Interviewer: How does a small helical binder grip a site that mixes greasy aromatic side chains with charged and polar ones? The target is a nuclear transport factor 2 family protein from Streptomyces.

Target sequence: MTAREMTGEKSGTKSGERFREKSAEEAGEKPGEPAGGPAAHRFMAEFFTSFTREIMADDSDPGPVVDRYYTPDAVQTADGIRIDRERLVAHIRPVRKNLSDFAFEVHEALRDGERIAARFTVHATDRKGRRTATEVHLFGELAPDGRIRRTYQLSRAVKDPGTDGKSAYGKSAYGKAESEEGDGS

Starting binder: DEDLDEEDVLELAEELFDDEADYGLEIAREFLAANGLDPDDPRLVARALVAMSISPDFFDLNYFLQNIQ

The predicted pose of the binder on its target:
Amino acid sequence: MTAREMTGEKSGTKSGERFREKSAEEAGEKPGEPAGGPAAHRFMAEFFTSFTREIMADDSDPGPVVDRYYTPDAVQTADGIRIDRERLVAHIRPVRKNLSDFAFEVHEALRDGERIAARFTVHATDRKGRRTATEVHLFGELAPDGRIRRTYQLSRAVKDPGTDGKSAYGKSAYGKAESEEGDGS
Amino acid sequence: DEDLDEEDVLELAEELFDDEADYGLEIAREFLAANGLDPDDPRLVARALVAMSISPDFFDLNYFLQNIQ
Repeated sequence: MTAREMTGEKSGTKSGERFREKSAEEAGEKPGEPAGGPAAHRFMAEFFTSFTREIMADDSDPGPVVDRYYTPDAVQTADGIRIDRERLVAHIRPVRKNLSDFAFEVHEALRDGERIAARFTVHATDRKGRRTATEVHLFGELAPDGRIRRTYQLSRAVKDPGTDGKSAYGKSAYGKAESEEGDGS
Repeated sequence: DEDLDEEDVLELAEELFDDEADYGLEIAREFLAANGLDPDDPRLVARALVAMSISPDFFDLNYFLQNIQ
């Protein structure tokens, strides 16, 4: 259950906040915590982090892991490409080979029943030490058991705030090594 | 980079994707075609392959286009 303290988000000053009486009592949530935002944020952060951690854990068949997170009929539409279960499974092997580190940074998340929306940045490091950061805007549908059934997403590369003048691709021909131009990230 | 040809793209796909090279090429070319780019351009295919090979989720068309100049 999401609590304001569990998201790492500042609760801010909540003088005057009253309650979430119905949702908190039925779900066992503490009174006074927003039901949608913190829970959605935690769900999205935990979902993708846990999924990626599990697919990276060993070189076994990734199908069972995919099935724990996505319904068998799940389809993701990513930047104009339809990704079904077969394609997602095929995608995992190259990622296992080439990815050495990752992190998911959720900026915004919403959930209303089985509908979700999120904006997050995926930070990835390849096995040559090159880093990427990709901002993803996602809308989706969940099955009743919490697995993803549909997503619609757009992505774009963004500068990694922690990168010291090297692009994530590592080659000057692909991306200029970009320093933090005073924005610090 | 400007001398990249189809044989170079096939080698890159095998390097990044091993036994999944055919899926990698299929998806990279489909991505290019769906976005109005030439799926037979080895330079574009190579960039798509690199981007997707480390993305836990997907391609990034905008990053790719930004780095083509």

Designer: It has to cover nonpolar surface without stranding polar groups. Every structure here is a model, and every binding effect is computed from those models rather than measured. Residues numbered above 69 are the target's; lower ones are the binder's unless I say otherwise.

Interviewer: If we make I54V, P56E, F58L and Y63R, do we lose predicted affinity?

Designer: Yes, predicted affinity falls. Loop residue Pro56 lies against the target's Thr52, Leu99 and Val122. Glutamate hydrogen-bonds to that threonine and reaches the target's Phe51, but leaves the two aliphatic partners. Placing a charge in such greasy surroundings may be costly, though this design cannot isolate it. The other mutated positions keep their partners, with Leu58 adding His91.

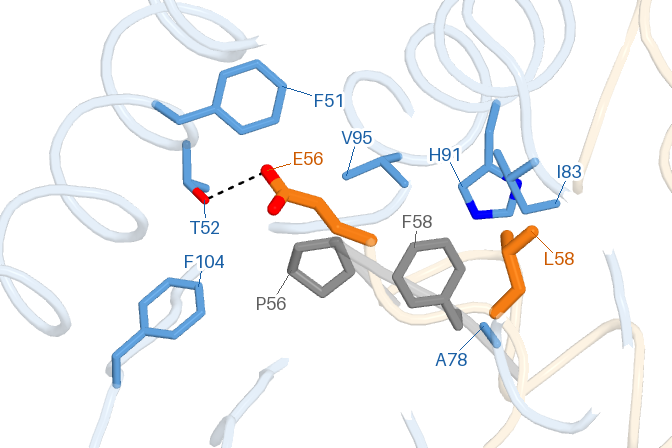
P56E and F58L near target Phe51, Thr52, Ile83 and His91, with old side chains gray, new ones orange and target residues blue. Dashes in these pictures mark polar contacts in a single prediction; only those that persist from model to model count as bonds in the text.

Interviewer: Is the E30K, F31M, R47N, D57E variant expected to bind less well than the running best?

Designer: Yes, far weaker binding is predicted, and the starting design stays. No reliable binding arrangement emerges, so I can only describe the old contacts. In helix 2, Glu30 forms a salt bridge with Arg87, and Phe31 rests on Asp79 and Ile81. Lysine would plausibly repel that arginine, but any of the mutations could contribute.

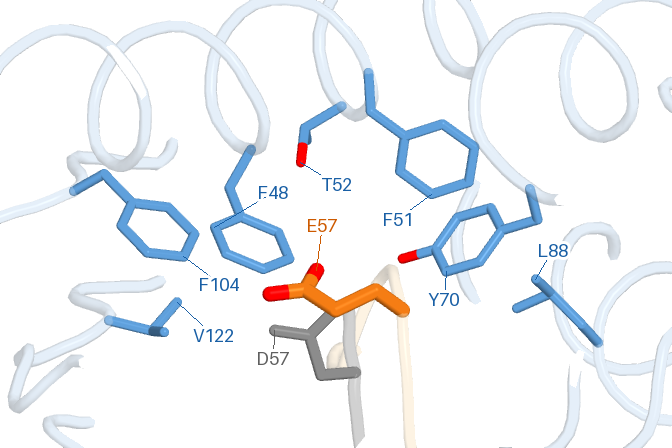
D57E with target Phe48, Phe104 and Val122.

Interviewer: Gain, loss or no change from L16M, Y23F and D57K?

Designer: A predicted loss. In helix 1, Met16 lacks the backbone hydrogen bond that Leu16 makes to Asn98. Phe23 keeps Ala90 and adds Arg87. In the loop, Asp57 only grazes an aromatic pocket, whereas lysine contacts the target's Phe48 and Phe120 and hydrogen-bonds to Gln76 and Gln153. The cost of burying its charge may outweigh those additions.

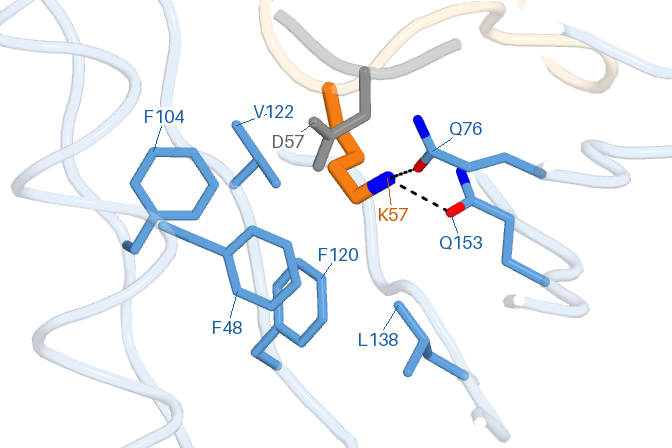
D57K with target Phe48, Gln76, Phe120 and Gln153.

Interviewer: Is the interaction likely to be reinforced by I27V, I54A, S55N and F58P?

Designer: Yes, likely reinforced, and this design becomes the running best. Val27, Ala54 and Asn55 preserve their predecessors' contacts, while Pro58 gives up phenylalanine's packing on Ile83. Nearby, new backbone hydrogen bonds link Ser53 to Asn98, and Leu61 and Asn62 to Asp79. Perhaps a slimmer, stiffer loop seats its neighbors better, but the credit belongs to the set.

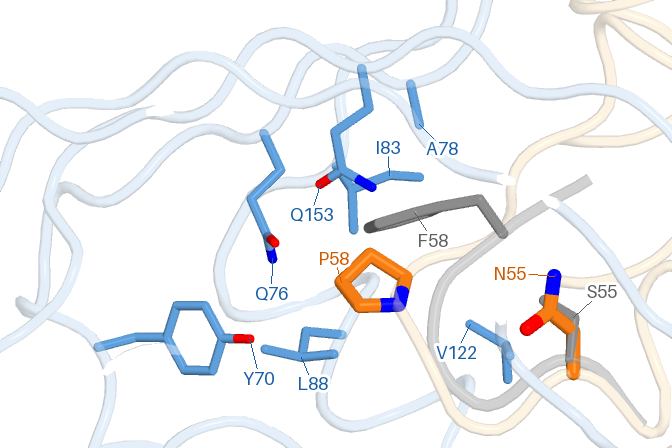
F58P and S55N with target Gln76, Ile83 and Leu88.

Interviewer: If we make L16N, N35H and N62T, does the computed affinity drop?

Designer: Yes, it is predicted to drop sharply. Asn16 loses the backbone bond to Asn98, and Asp18 and Glu20 lose packing on Lys97 and Ala90. In helix 4, Thr62 trades Asp79 for Ser155 and Arg156. Position 35 remains marginal. New salt bridges to Arg127 and Lys128 apparently cannot make up for the loosened grip around Asn98.

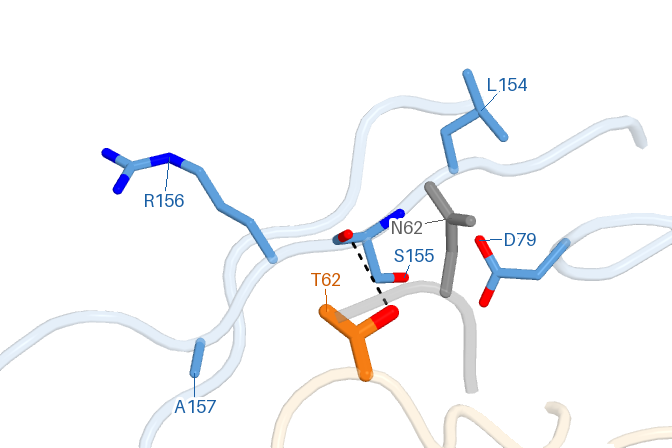
N62T with target Asp79, Ser155 and Arg156.

Interviewer: Is weaker binding expected from V27L, E30D and D57N?

Designer: Yes, it is predicted to be much weaker. Leu27 moves from Arg87 to Ile81. The shorter Asp30 keeps the Arg87 salt bridge but no longer covers Ile81, which suggests that glutamate's length matters alongside its charge. Asn57 makes only glancing contact, and Asn62 lets go of Asp79.

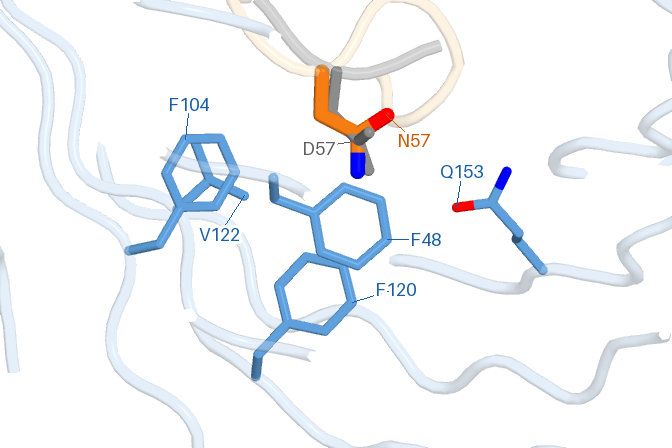
D57N with target Phe120, Val122 and Gln153.

Interviewer: Gain, loss or no change from D60F, L61V and N62P?

Designer: Essentially no predicted change, so they are not carried forward. Phe60 removes an acid that sits close to the like-charged Asp79, but also its hydrogen bond to Gln153. Positions 61 and 62 lose their backbone bonds to Asp79. In exchange, Phe60 hydrogen-bonds through its backbone to Ser155, Pro62 meets Ser155 and Arg156, and Phe59 reaches Phe120 and Val136. These trades seem to cancel.

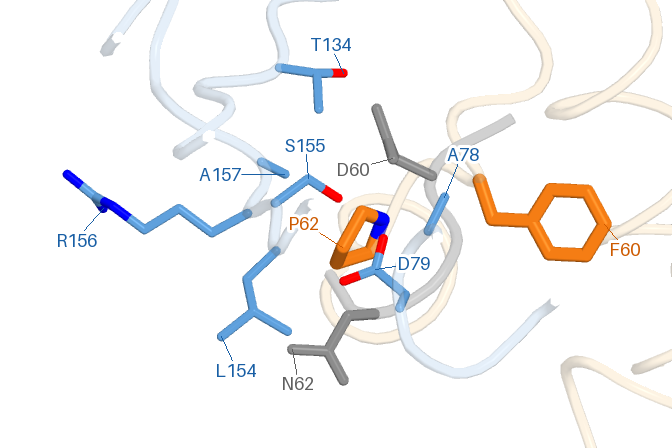
D60F and N62P with target Asp79, Ser155 and Arg156.

Interviewer: Are E15Q, L16S, M52Y and N62H likely to strengthen the interaction?

Designer: No, they likely undermine it severely, and the model cannot place the binder with confidence. Glu15, Leu16 and Asn62 make backbone hydrogen bonds to Lys97, Asn98 and Asp79 respectively, while Met52 only brushes His91. Side chains can influence how the backbone sits, but without a trustworthy structure the cause stays open.

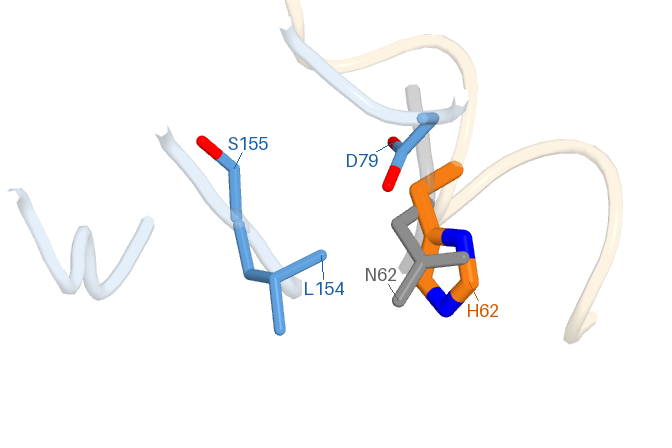
N62H with target Asp79, Leu154 and Ser155.

Interviewer: If we make E20V and D57F, do we lose affinity in the prediction?

Designer: Yes, the predicted loss is large. Phe57 fills the pocket, touching the target's Phe48, Phe120, Val122, Val136 and Gln153. Val20, in the loop before helix 2, keeps Ala90 and swaps Arg93 for Pro94. However, the binder shifts, losing the contacts of Leu16 with Asn98, Phe17 with Pro94 and Asp18 with Lys97. Filling the pocket may come at the rim's expense.

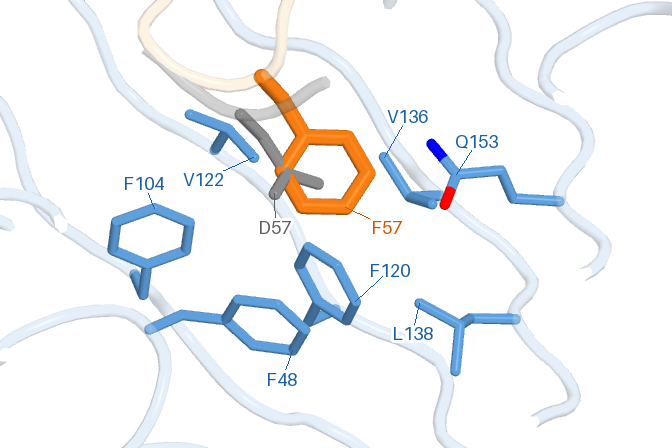
D57F with target Phe48, Phe120, Val122 and Val136.

Interviewer: Would the variant pairing D57F with A21P be expected to bind less well than the running best?

Designer: Yes, weaker binding is predicted. Position 21, in helix 2, has no lasting target contact either way. Phe57 again nestles among the aromatics, Asp19 gains a salt bridge to Arg93, and Asn62 stops packing on Asp79. The contacts do not readily explain the loss. Phenylalanine is common to both designs, but proline could also disturb the helix.

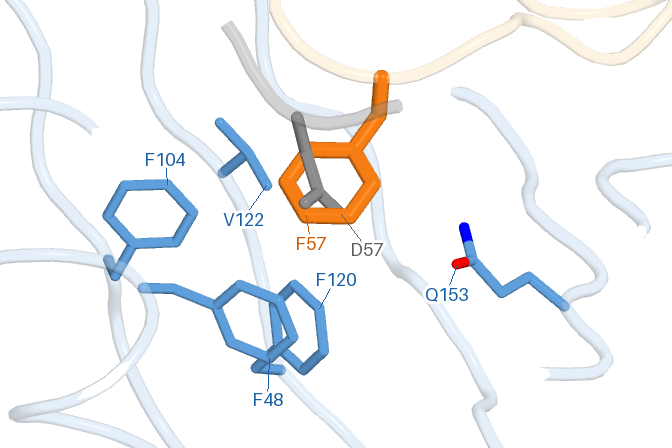
D57F with target Phe48, Phe104 and Phe120.

Interviewer: Gain, loss or no change from S53A and Y63P?

Designer: A large predicted gain, and both enter the running best. In helix 3, Ala53 packs against Asn98 where serine made a backbone hydrogen bond. Tyr63 rests only on Ala157, but Pro63 lies across Thr134, Ser155, Arg156 and Ala157. Its compact ring may let the start of helix 4 settle closer to these strands, although the two mutations are not separated.

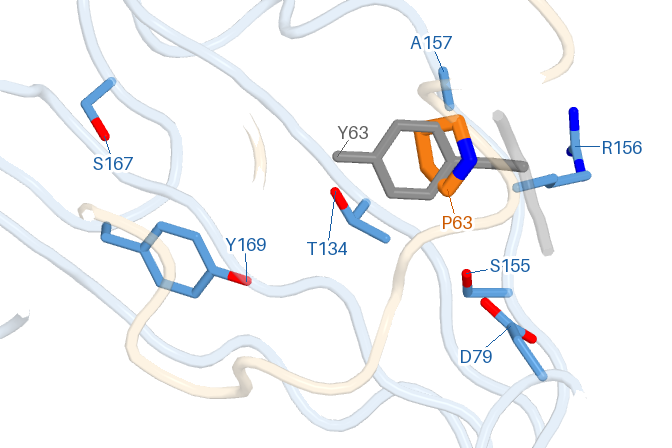
Y63P with target Thr134, Ser155, Arg156 and Ala157.

Interviewer: Is the interaction likely to be reinforced by L4V, D57N and F59G?

Designer: Yes, likely reinforced, so the running best takes all three. Position 4 stays off the interface. Asn57 gives up aspartate's hydrogen bond to Gln153, and Gly59 gives up phenylalanine's packing on Ala78 and Ile83. Meanwhile Val50 gains Tyr174, and Pro63 trades Thr134 for Tyr169. Removing charge near the pocket and freeing the loop may help, but D57N also appears in a design predicted to be much weaker, so it cannot claim the gain alone.

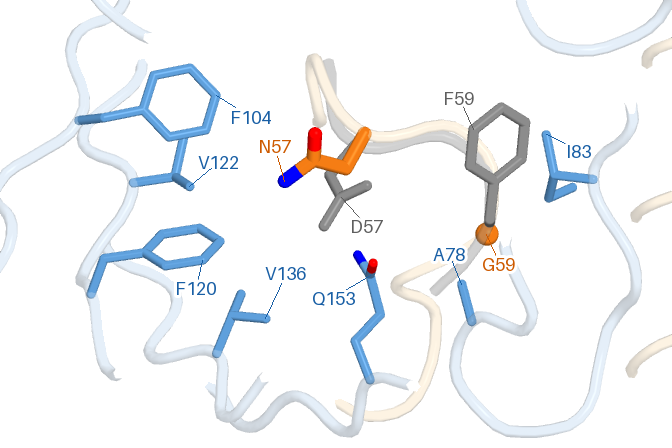
F59G and D57N with target Ala78, Ile83, Phe120 and Gln153.

Interviewer: If we make E2P and N67S, do we lose modelled affinity?

Designer: No, predicted affinity is about the same, and the running best stands. Position 2 has no stable contact before or after. Asn67, late in helix 4, lies against Tyr169 and hydrogen-bonds to its backbone, whereas serine hardly reaches it. That peripheral contact seems dispensable.

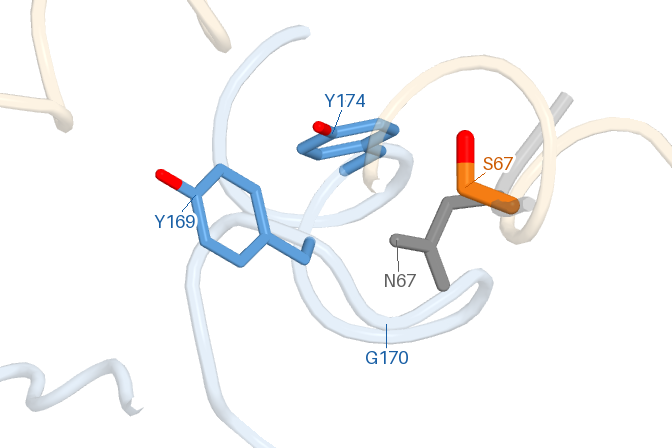
N67S with target Tyr169, Gly170 and Tyr174.

Interviewer: Would weaker binding be expected from L16W, D18E, P56N and N67R?

Designer: Yes, far weaker binding is predicted. Trp16 retains the backbone bond to Asn98 and Glu18 the salt bridge to Lys97, but Glu15 loses its backbone bond to that lysine. Arg67 leaves Tyr169. Asn56 keeps only Phe102 from proline's patch of Leu99, Phe102 and Val122. As with glutamate earlier, a polar side chain seems ill suited there.

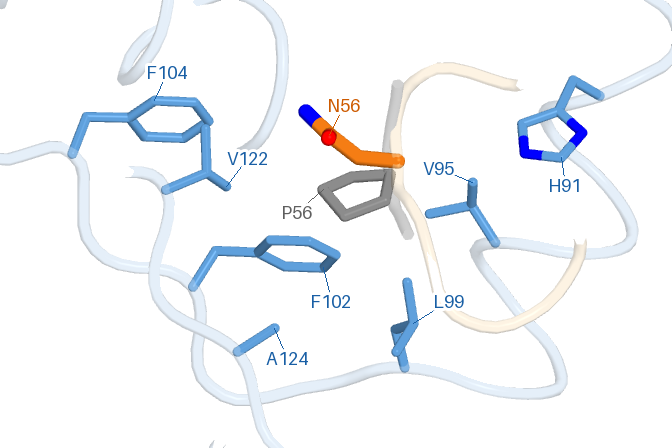
P56N with target Leu99, Phe102 and Val122.

Interviewer: Gain, loss or no change from R47I, V50Y, D60W and I68W?

Designer: A predicted loss. Trp60 reaches Phe104, Phe120, Val122 and Val136 while still hydrogen-bonding to Gln153. But the binder moves: Pro56 leaves Leu99 and Phe102, and Leu61 loses its bond to Asp79. Tyr50 also lacks valine's contact with Tyr174, while positions 47 and 68 remain uninvolved. The added bulk may displace more than it contributes.

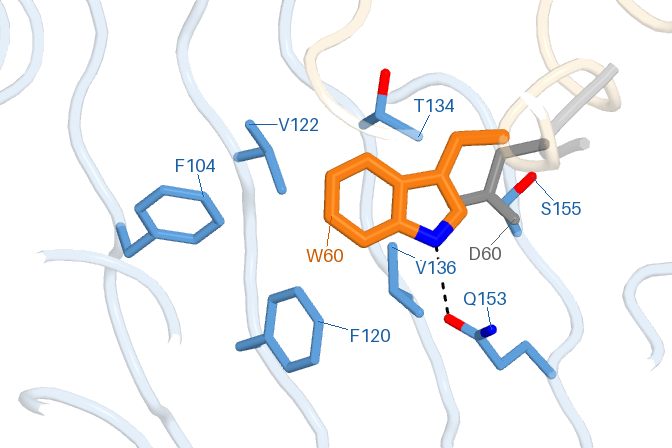
D60W with target Phe104, Phe120, Val136 and Gln153.

Interviewer: Which design is best overall?

Designer: The one carrying L4V, I27V, S53A, I54A, S55N, D57N, F58P, F59G and Y63P. It is predicted to bind far better than the start, with a confidently modelled interface.

Final binder: DEDVDEEDVLELAEELFDDEADYGLEVAREFLAANGLDPDDPRLVARALVAMAANPNPGDLNPFLQNIQ

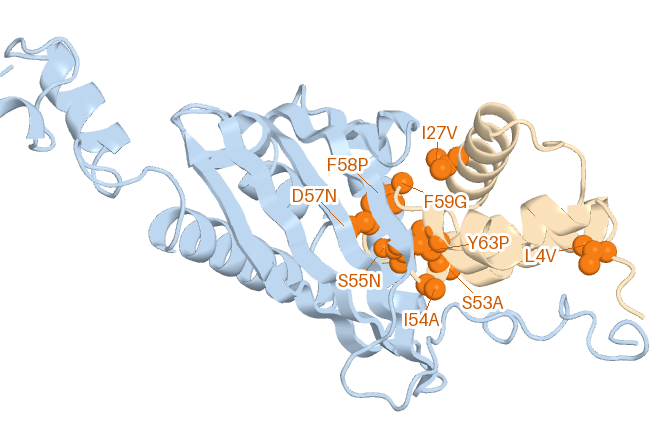
The whole final complex, with the target pale blue, the binder pale orange and side chains that differ from the start as orange spheres.

Interviewer: So what does this target want from a binder?

Designer: The predictions favor acids facing its basic rim: Asp18 at Lys97, and Glu26 and Glu30 at Arg87. They favor keeping Glu15 and Leu16, whose backbones bond to Lys97 and Asn98, with Phe17, Tyr23, Val27 and Phe31 supplying packing. Further along, they favor compact residues: Ala53 at Asn98, Pro56 on Leu99, Phe102 and Val122, Pro58 beside Gly59, and Pro63 at Arg156 and Ala157. Leu61 and Asn62 hold Asp79, though other contacts can substitute.

Since the mutations come in groups, the cautions are tentative. The predictions disfavor polar residues at 56, replacing Leu16, shortening or reversing the charge of Glu30, and pushing large side chains into the aromatic pocket when that unseats the contacts around it.